Designing an antibody against a Halobacteriales monooxygenase family protein

The target is an antibiotic biosynthesis monooxygenase family protein from Halobacteriales.

Target sequence: MIVVANRFDVDDEHSAAFVEQFKETSDHLTEHEGFRGFKVLTPEKADTHVSLTFWRSRDDFDAWVNSEDFAEAHEGDSLSDMMNAHPELEIHEVAFERESTEVIPTAE

Starting antibody Fv, numbered sequentially along each chain: VH: EVQLVESGGGLVQPGGSLRLSCAASGFTVSDYPIHWVRQAPGKGLEWVASIRIRKGSTYYADSVKGRFTISADTSKNTAYLQMNSLRAEDTAVYYCARESTSPMGIFYTDYWGQGTLVTVSS VL: DIQMTQSPSSLSASVGDRVTITCRASQSVYSNLAWYQQKPGKAPKLLIYSASLRLSGVPSRFSGSRSGTDFTLTISSLQPEDFATYYCQQERSYPWTFGQGTKVEIK

Computed backbone of the complex, before any changes:
Amino acid sequence: MIVVANRFDVDDEHSAAFVEQFKETSDHLTEHEGFRGFKVLTPEKADTHVSLTFWRSRDDFDAWVNSEDFAEAHEGDSLSDMMNAHPELEIHEVAFERESTEVIPTAE
Amino acid sequence: EVQLVESGGGLVQPGGSLRLSCAASGFTVSDYPIHWVRQAPGKGLEWVASIRIRKGSTYYADSVKGRFTISADTSKNTAYLQMNSLRAEDTAVYYCARESTSPMGIFYTDYWGQGTLVTVSS
Amino acid sequence: DIQMTQSPSSLSASVGDRVTITCRASQSVYSNLAWYQQKPGKAPKLLIYSASLRLSGVPSRFSGSRSGTDFTLTISSLQPEDFATYYCQQERSYPWTFGQGTKVEIK
């Protein structure tokens, strides 16, 4: 499993619009083979907004990057208007993982 | 089809002015950052200027600050580079380029025009 | 300003060779680095963005990597159509800067 983190320099007044922009693209991701999850983070004690995508493998992520869905999506709204600089992209392999034994309520 | 076509290059004397145009088709110019990159004959690439039209931000290389102005006219779907106080070292092919953005906010400059030649000579 | 030091300035290689071009940034640019190919009389063509991501339609023999401030473009098996000049560019901070270029000649 890999995690692709993208770190964005977004002014506070753009935070809500920034989050909304990503909601429209999450449906495209859910249909891709090897997609495992997507989270958008707003800073609580941090300098950046973060998008996290979770993939079964690097090959699955690379396949999505080279897909028609990816190509079509980049012709949409201008995310650059909400940022102060190009974001920082990081790709990490999950070395190990632990899960809570606590039952987590699901939203209806 | 996404296309960028530069125009307005030519021969000009030192101290003169030119306005370059970057006509966009297949996309709305205000939705994407636009860049000007130049290449002097036999030399490498040099970034010149960038514009984020909706944000209203402009950026310039130190070598052109105060002399060049990047702008856009959204009604004509065209970006411009106004070049004043031209010098011999401004002689180059000038390219305009569009920056694309992925849904994950990955930026890349994948569409380029074919360039327009500016020659500054006595 | 961030300076991009590219090497070698030129090279000659045979079809099928593995070619490596390096680019060093004078300070951290994170992964905000692109590689371009330019053929004579043509506009630059993007190959690699975000240091290691290949643009759609670029042959898989092209790959990019990063180690700190050192960046590498690799052509795993050089083809006749790969005769060109290659440039790196940082897009981390203004002014955005290019390397000096590497001319690849096919023997």

All structures and outcomes here are computed rather than measured, with effects on binding inferred from models of the complex.

1. What comes of substituting P to M at heavy position 33 and R to S at light position 54? The predicted effect is neutral, so the starting design remains the reference, the best so far. Heavy P33 only grazes target S80, and methionine finds no steady partner. Light 54 just brushes target N66 either way. Heavy R52 gains a salt bridge to target D81, without evident benefit.

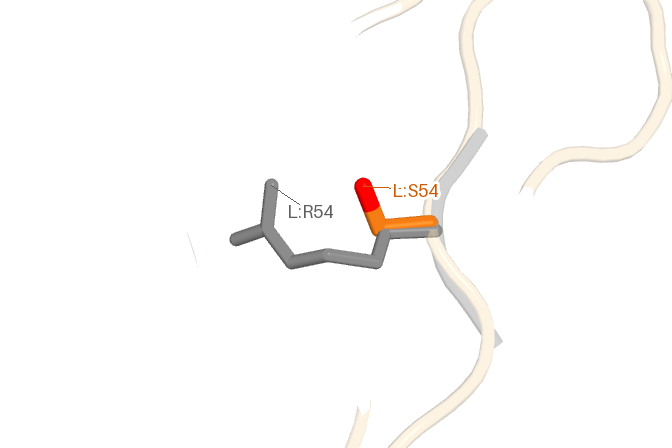
Light R to S at position 54, with the old side chain gray, the new one orange and no target residue (blue in these close-ups) near enough to draw. Dashes in these pictures mark polar contacts in a single prediction; a bond that most other predictions lack is treated as absent in the text.

2. How about M to K at heavy position 104 with E to H at light position 91? The result is a far poorer predicted binder, and both are dropped. In the reference, heavy M104 in CDR-H3 lies against target F61 and W64, while light E91 contacts target H86. The variant cannot be placed reliably on the target. A charge among aromatic rings is plausibly costly, but either substitution could be responsible.

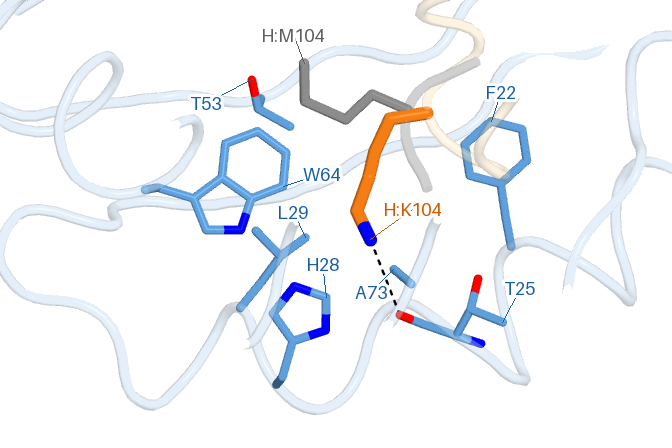
Heavy M to K at position 104, with target F22, L29 and W64 among the residues shown.

3. What does P to K at heavy position 33 do? Its predicted effect is positive, and this design becomes the reference. The CDR-H1 residue trades a faint contact with target S80 for one with H86. Elsewhere, heavy M104 gains contact with target S26, and light S52 hydrogen-bonds to target R58. These may matter more than the salt bridge from heavy R52 to target D81, which also formed in round 1.

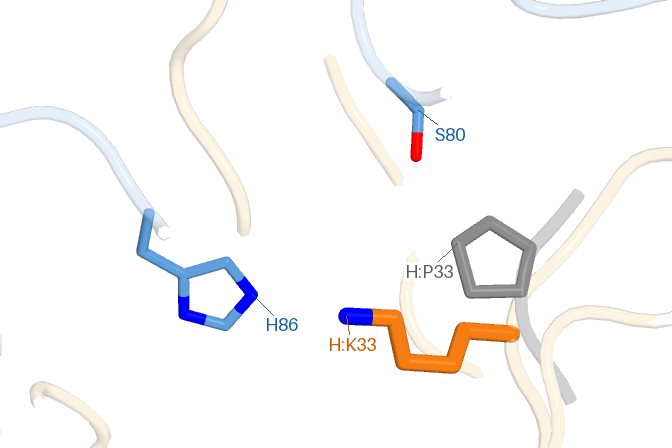
Heavy P to K at position 33, beside target S80 and H86.

4. Suppose D to F at heavy position 31 is paired with R to G at light position 92? This makes a poorer predicted binder, and the reference stands. Heavy 31 exchanges a hydrogen bond to the backbone of target G76 for packing against E75. Light 92 loses its bond to the backbone of target H86. Either lost bond could explain the decline.

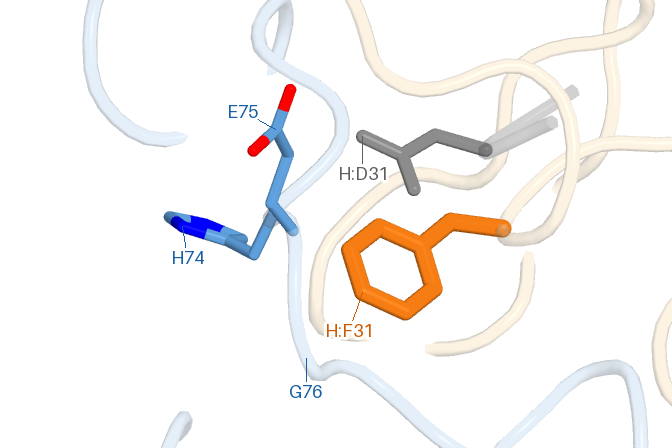
Heavy D to F at position 31, near target H74, E75 and G76.

5. What follows from K to N at heavy position 55 and F to D at heavy position 107? The predicted effect is strongly negative, so neither is kept. Heavy K55 normally hydrogen-bonds to the backbone of target M83, and heavy F107 rests on target H86 and P87. The variant has no dependable modelled position. A small, charged aspartate seems a poor replacement for a packing ring, though the shorter residue at heavy 55 may contribute.

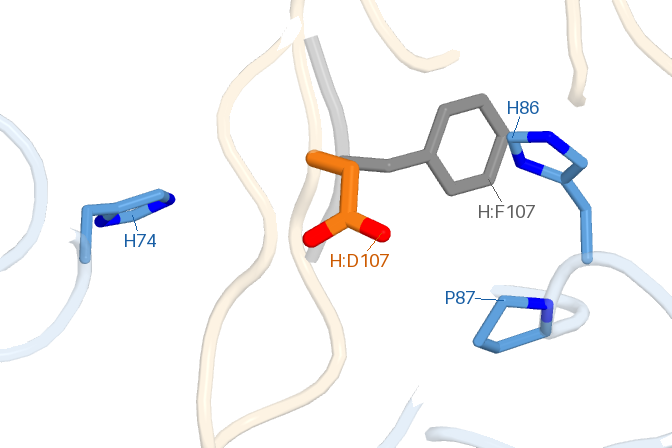
Heavy F to D at position 107, with target H74, H86 and P87.

6. How does S to N at heavy position 102 fare? It gives a poorer predicted binder and is set aside. Both residues touch target F70, but the neighbors rearrange: heavy P103 loses its hydrogen bond and packing with target T25, and heavy M104 leaves target F22 while gaining F61. The larger side chain probably nudges the CDR-H3 tip out of place.

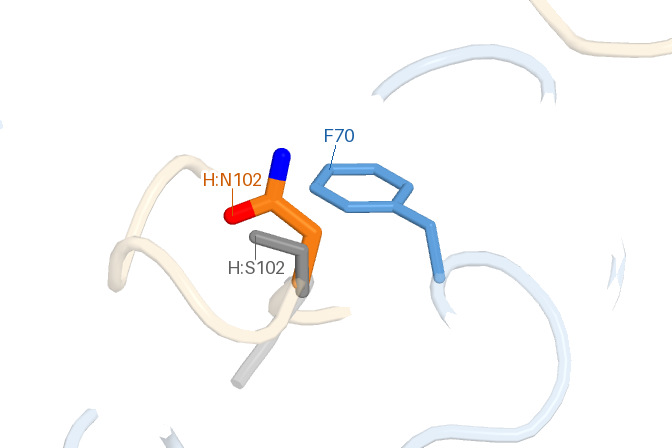
Heavy S to N at position 102, next to target F70.

7. What happens with Y to H at heavy position 32 and Y to G at light position 30? The pair yields a better predicted binder, the new reference. Heavy 32 gives up packing on target A73, and light 30 nearly loses touch with target E88. Meanwhile, heavy E99 settles against target H86 and heavy T101 against target S80. Shedding bulk at the rim may help CDR-H3 seat itself, but neither substitution can be credited alone.

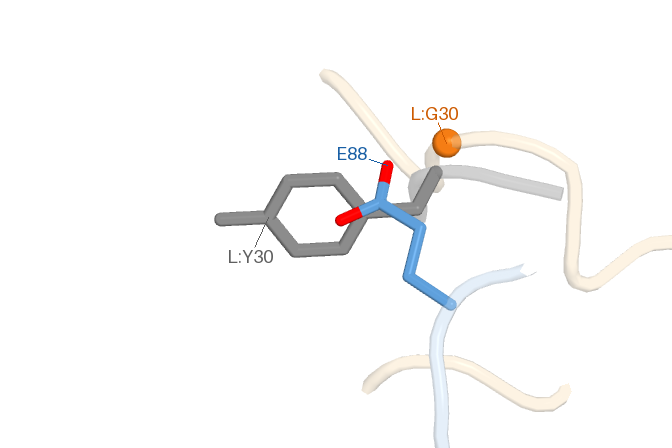
Light Y to G at position 30, near target E88.

8. And F to G at heavy position 107? The predicted effect is negative by a wide margin, and phenylalanine stays. Its ring covers target H86 and P87, whereas glycine scarcely reaches H86. The antibody shifts, losing the salt bridge from heavy R54 to target D81 and the packing of heavy I106 on target L89. Together with round 5, this suggests the ring anchors the interface.

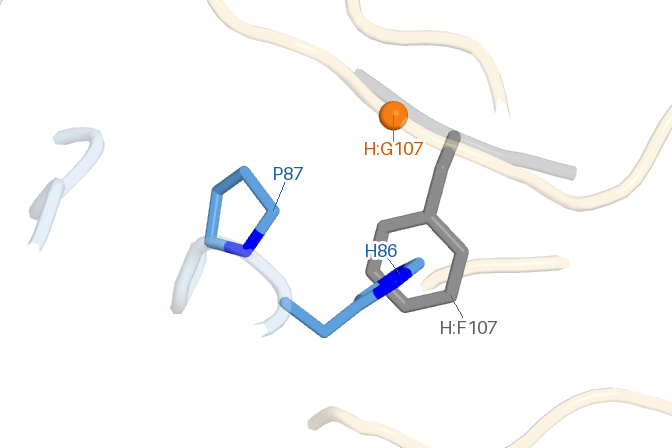
Heavy F to G at position 107, beside target H86 and P87.

9. Where does L to Y at light position 53 lead? To a poorer predicted binder, so leucine is retained. In CDR-L2, leucine packs against target F61 and L89. Tyrosine keeps F61, reaches V65 and hydrogen-bonds to D62, but leaves L89, as does heavy I106. The new contacts apparently fail to repay the lost hydrophobic fit.

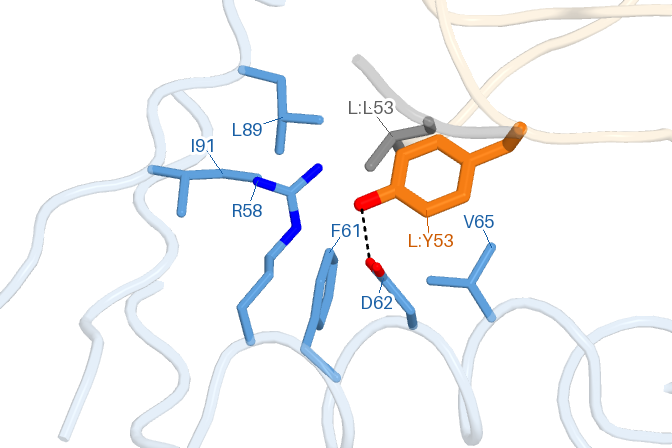
Light L to Y at position 53, with target F61, D62, V65 and L89 among the residues shown.

10. What about G to K at heavy position 105 with Y to R at light position 49? The predicted effect is sharply negative, and both are discarded. Heavy 105 keeps its backbone hydrogen bond to target N6, but lysine pushes among target F8, L79 and M83, nonpolar company for a charge. Light 49, in the framework, stays marginal to the interface. The salt bridge from heavy R54 to target D81 disappears. Lysine is the likelier cause, though it is not tested alone.

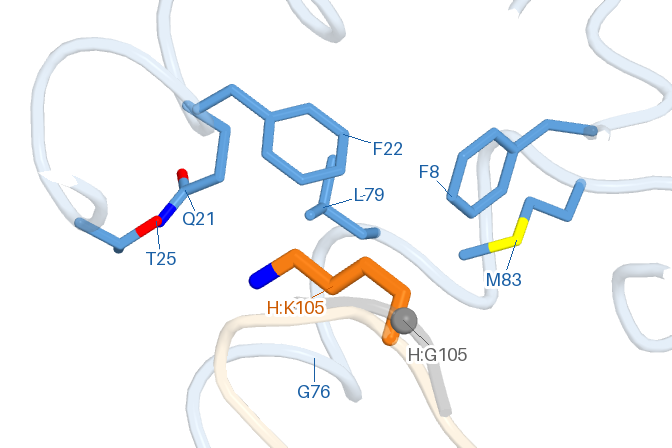
Heavy G to K at position 105, among target residues including F8, L79 and M83.

11. What is the result of P to S at heavy position 103 and W to F at light position 96? This design is a better predicted binder and takes over as the reference. Serine preserves the backbone hydrogen bond to target T25 without proline's packing there, and phenylalanine lies against target H86 as tryptophan does. A more flexible loop or a smaller ring might help, but the contacts do not explain the gain.

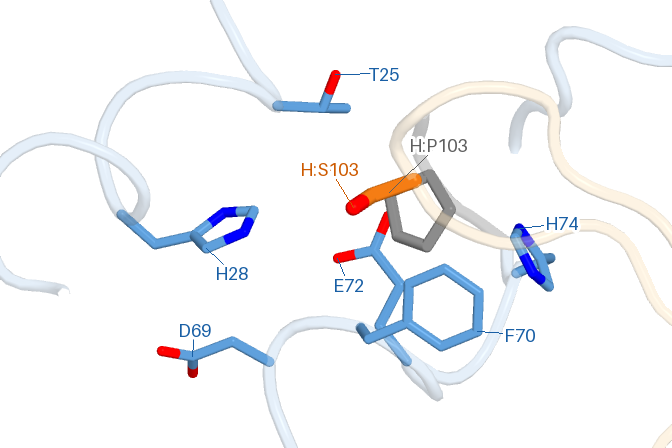
Heavy P to S at position 103, with target T25, H28 and F70 among its neighbors.

12. How do R to K at heavy position 52 and T to L at heavy position 101 compare? The predicted effect is negligible, and the reference holds. Both original residues only skim the target. Lysine now packs on target S80, and leucine on target L79, S80, M83 and P87. Light L53, however, loses target F61, which may offset the extra packing.

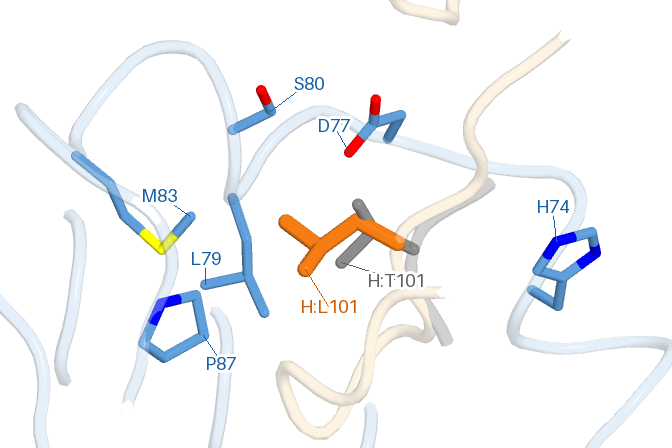
Heavy T to L at position 101, near target L79, S80, M83 and P87.

13. What if T to L at heavy position 101 comes with S to G at heavy position 102? Predicted binding is about unchanged, and neither is adopted. Leucine again meets target L79, M83 and P87. Heavy 102 swaps packing on target F70 for a backbone hydrogen bond with L79. Heavy M104 loses its bond to target N6 and its contact with L29, so gains and losses seem to cancel.

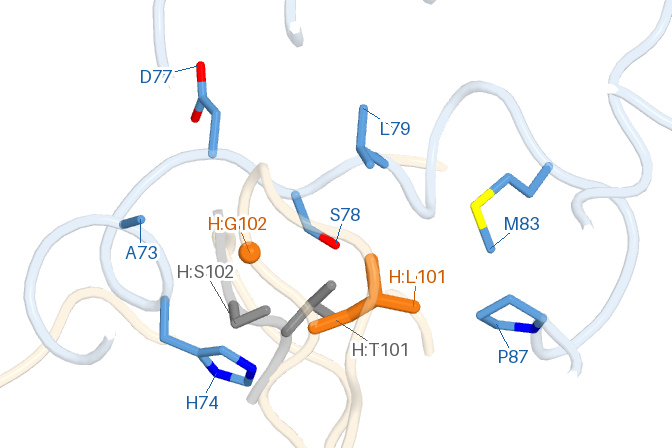
Heavy T to L at position 101 and S to G at position 102, near target L79, M83 and P87.

14. What does R to K at heavy position 52 do by itself? The predicted effect is neutral, leaving the reference in place. Arginine lightly touches target S80 and D81, while lysine hydrogen-bonds to the backbone of S80 and M83. Such bonds may gain little over bonds to water.

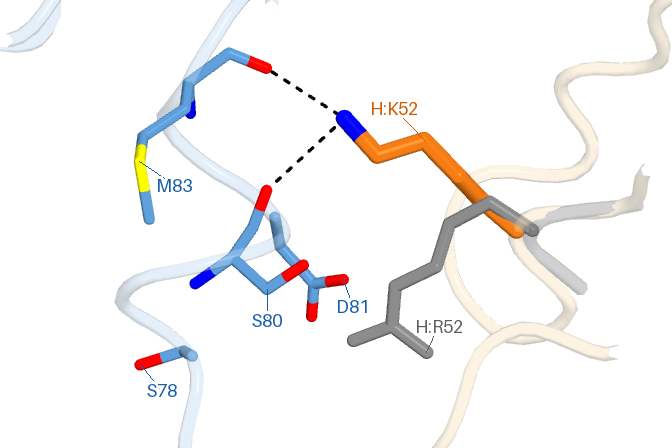
Heavy R to K at position 52, beside target S80, D81 and M83.

15. What comes of D to N at heavy position 31 with G to F at heavy position 105? The variant is a poorer predicted binder and is not kept. Asparagine hydrogen-bonds to target E75 and G76, where aspartate now has no steady contact. Phenylalanine keeps the backbone bond to target N6 and adds packing that includes F8, F22 and L79. Yet heavy M104 loses its own bond to N6, and heavy Y108 leaves target F70. Crowding at heavy 105 would fit round 10 too, although both rounds carry a second substitution.

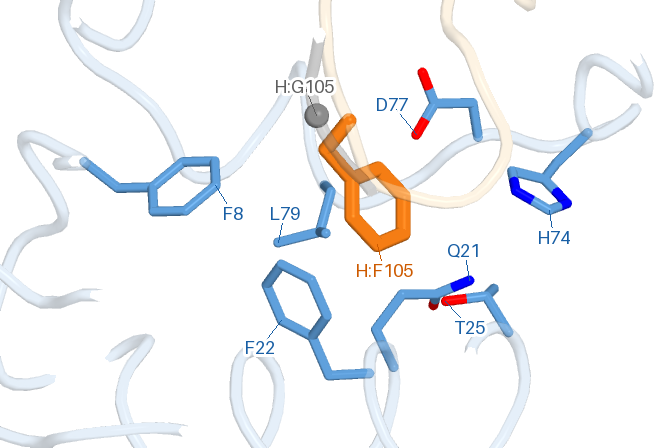
Heavy G to F at position 105, among target residues including F8, F22, T25 and L79.

The best design comes from round 11 and is a far better predicted binder than the start, with a confidently modelled interface. It carries heavy H32, K33 and S103 and light G30 and F96.

Final sequence: VH: EVQLVESGGGLVQPGGSLRLSCAASGFTVSDHKIHWVRQAPGKGLEWVASIRIRKGSTYYADSVKGRFTISADTSKNTAYLQMNSLRAEDTAVYYCARESTSSMGIFYTDYWGQGTLVTVSS VL: DIQMTQSPSSLSASVGDRVTITCRASQSVGSNLAWYQQKPGKAPKLLIYSASLRLSGVPSRFSGSRSGTDFTLTISSLQPEDFATYYCQQERSYPFTFGQGTKVEIK

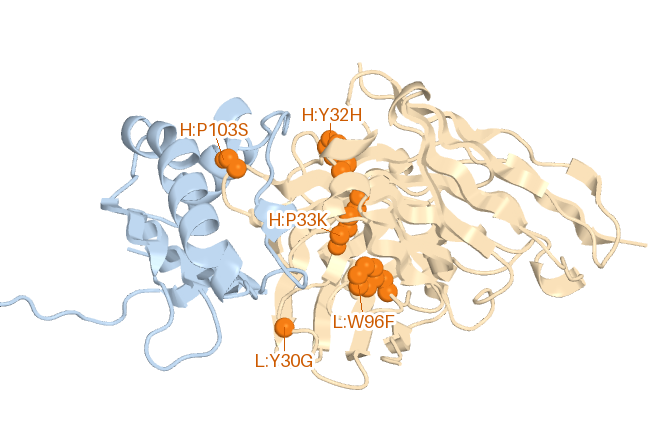
The final complex, with the target pale blue, the antibody pale orange and side chains that differ from the start as orange spheres.

For this target, the predictions favor an interface built around CDR-H3. Heavy M104 supplies a flexible nonpolar side chain to target F22, L29, F38 and W64, while the backbones of heavy 104 and 105 bond to target N6. Small residues suit its surroundings: serine at heavy 102 and 103, and glycine at heavy 105. Aliphatic heavy I106 and light L53 cover target L89.

Target H86 is the other focus. It is flanked by aromatic heavy F107 and light F96, and hydrogen-bonded by polar heavy K33 and E99 and light E91 and R92. Nearby, positively charged heavy R54 pairs with target D81.

The predictions argue most directly against removing the ring at heavy 107 or enlarging heavy 102 or light 53. Paired substitutions also caution against charge at heavy 104 and bulk at heavy 105. Extra contacts at heavy 52 and 101 bring no predicted gain, so the models favor preserving the fit of the central loop over simply touching more of the target.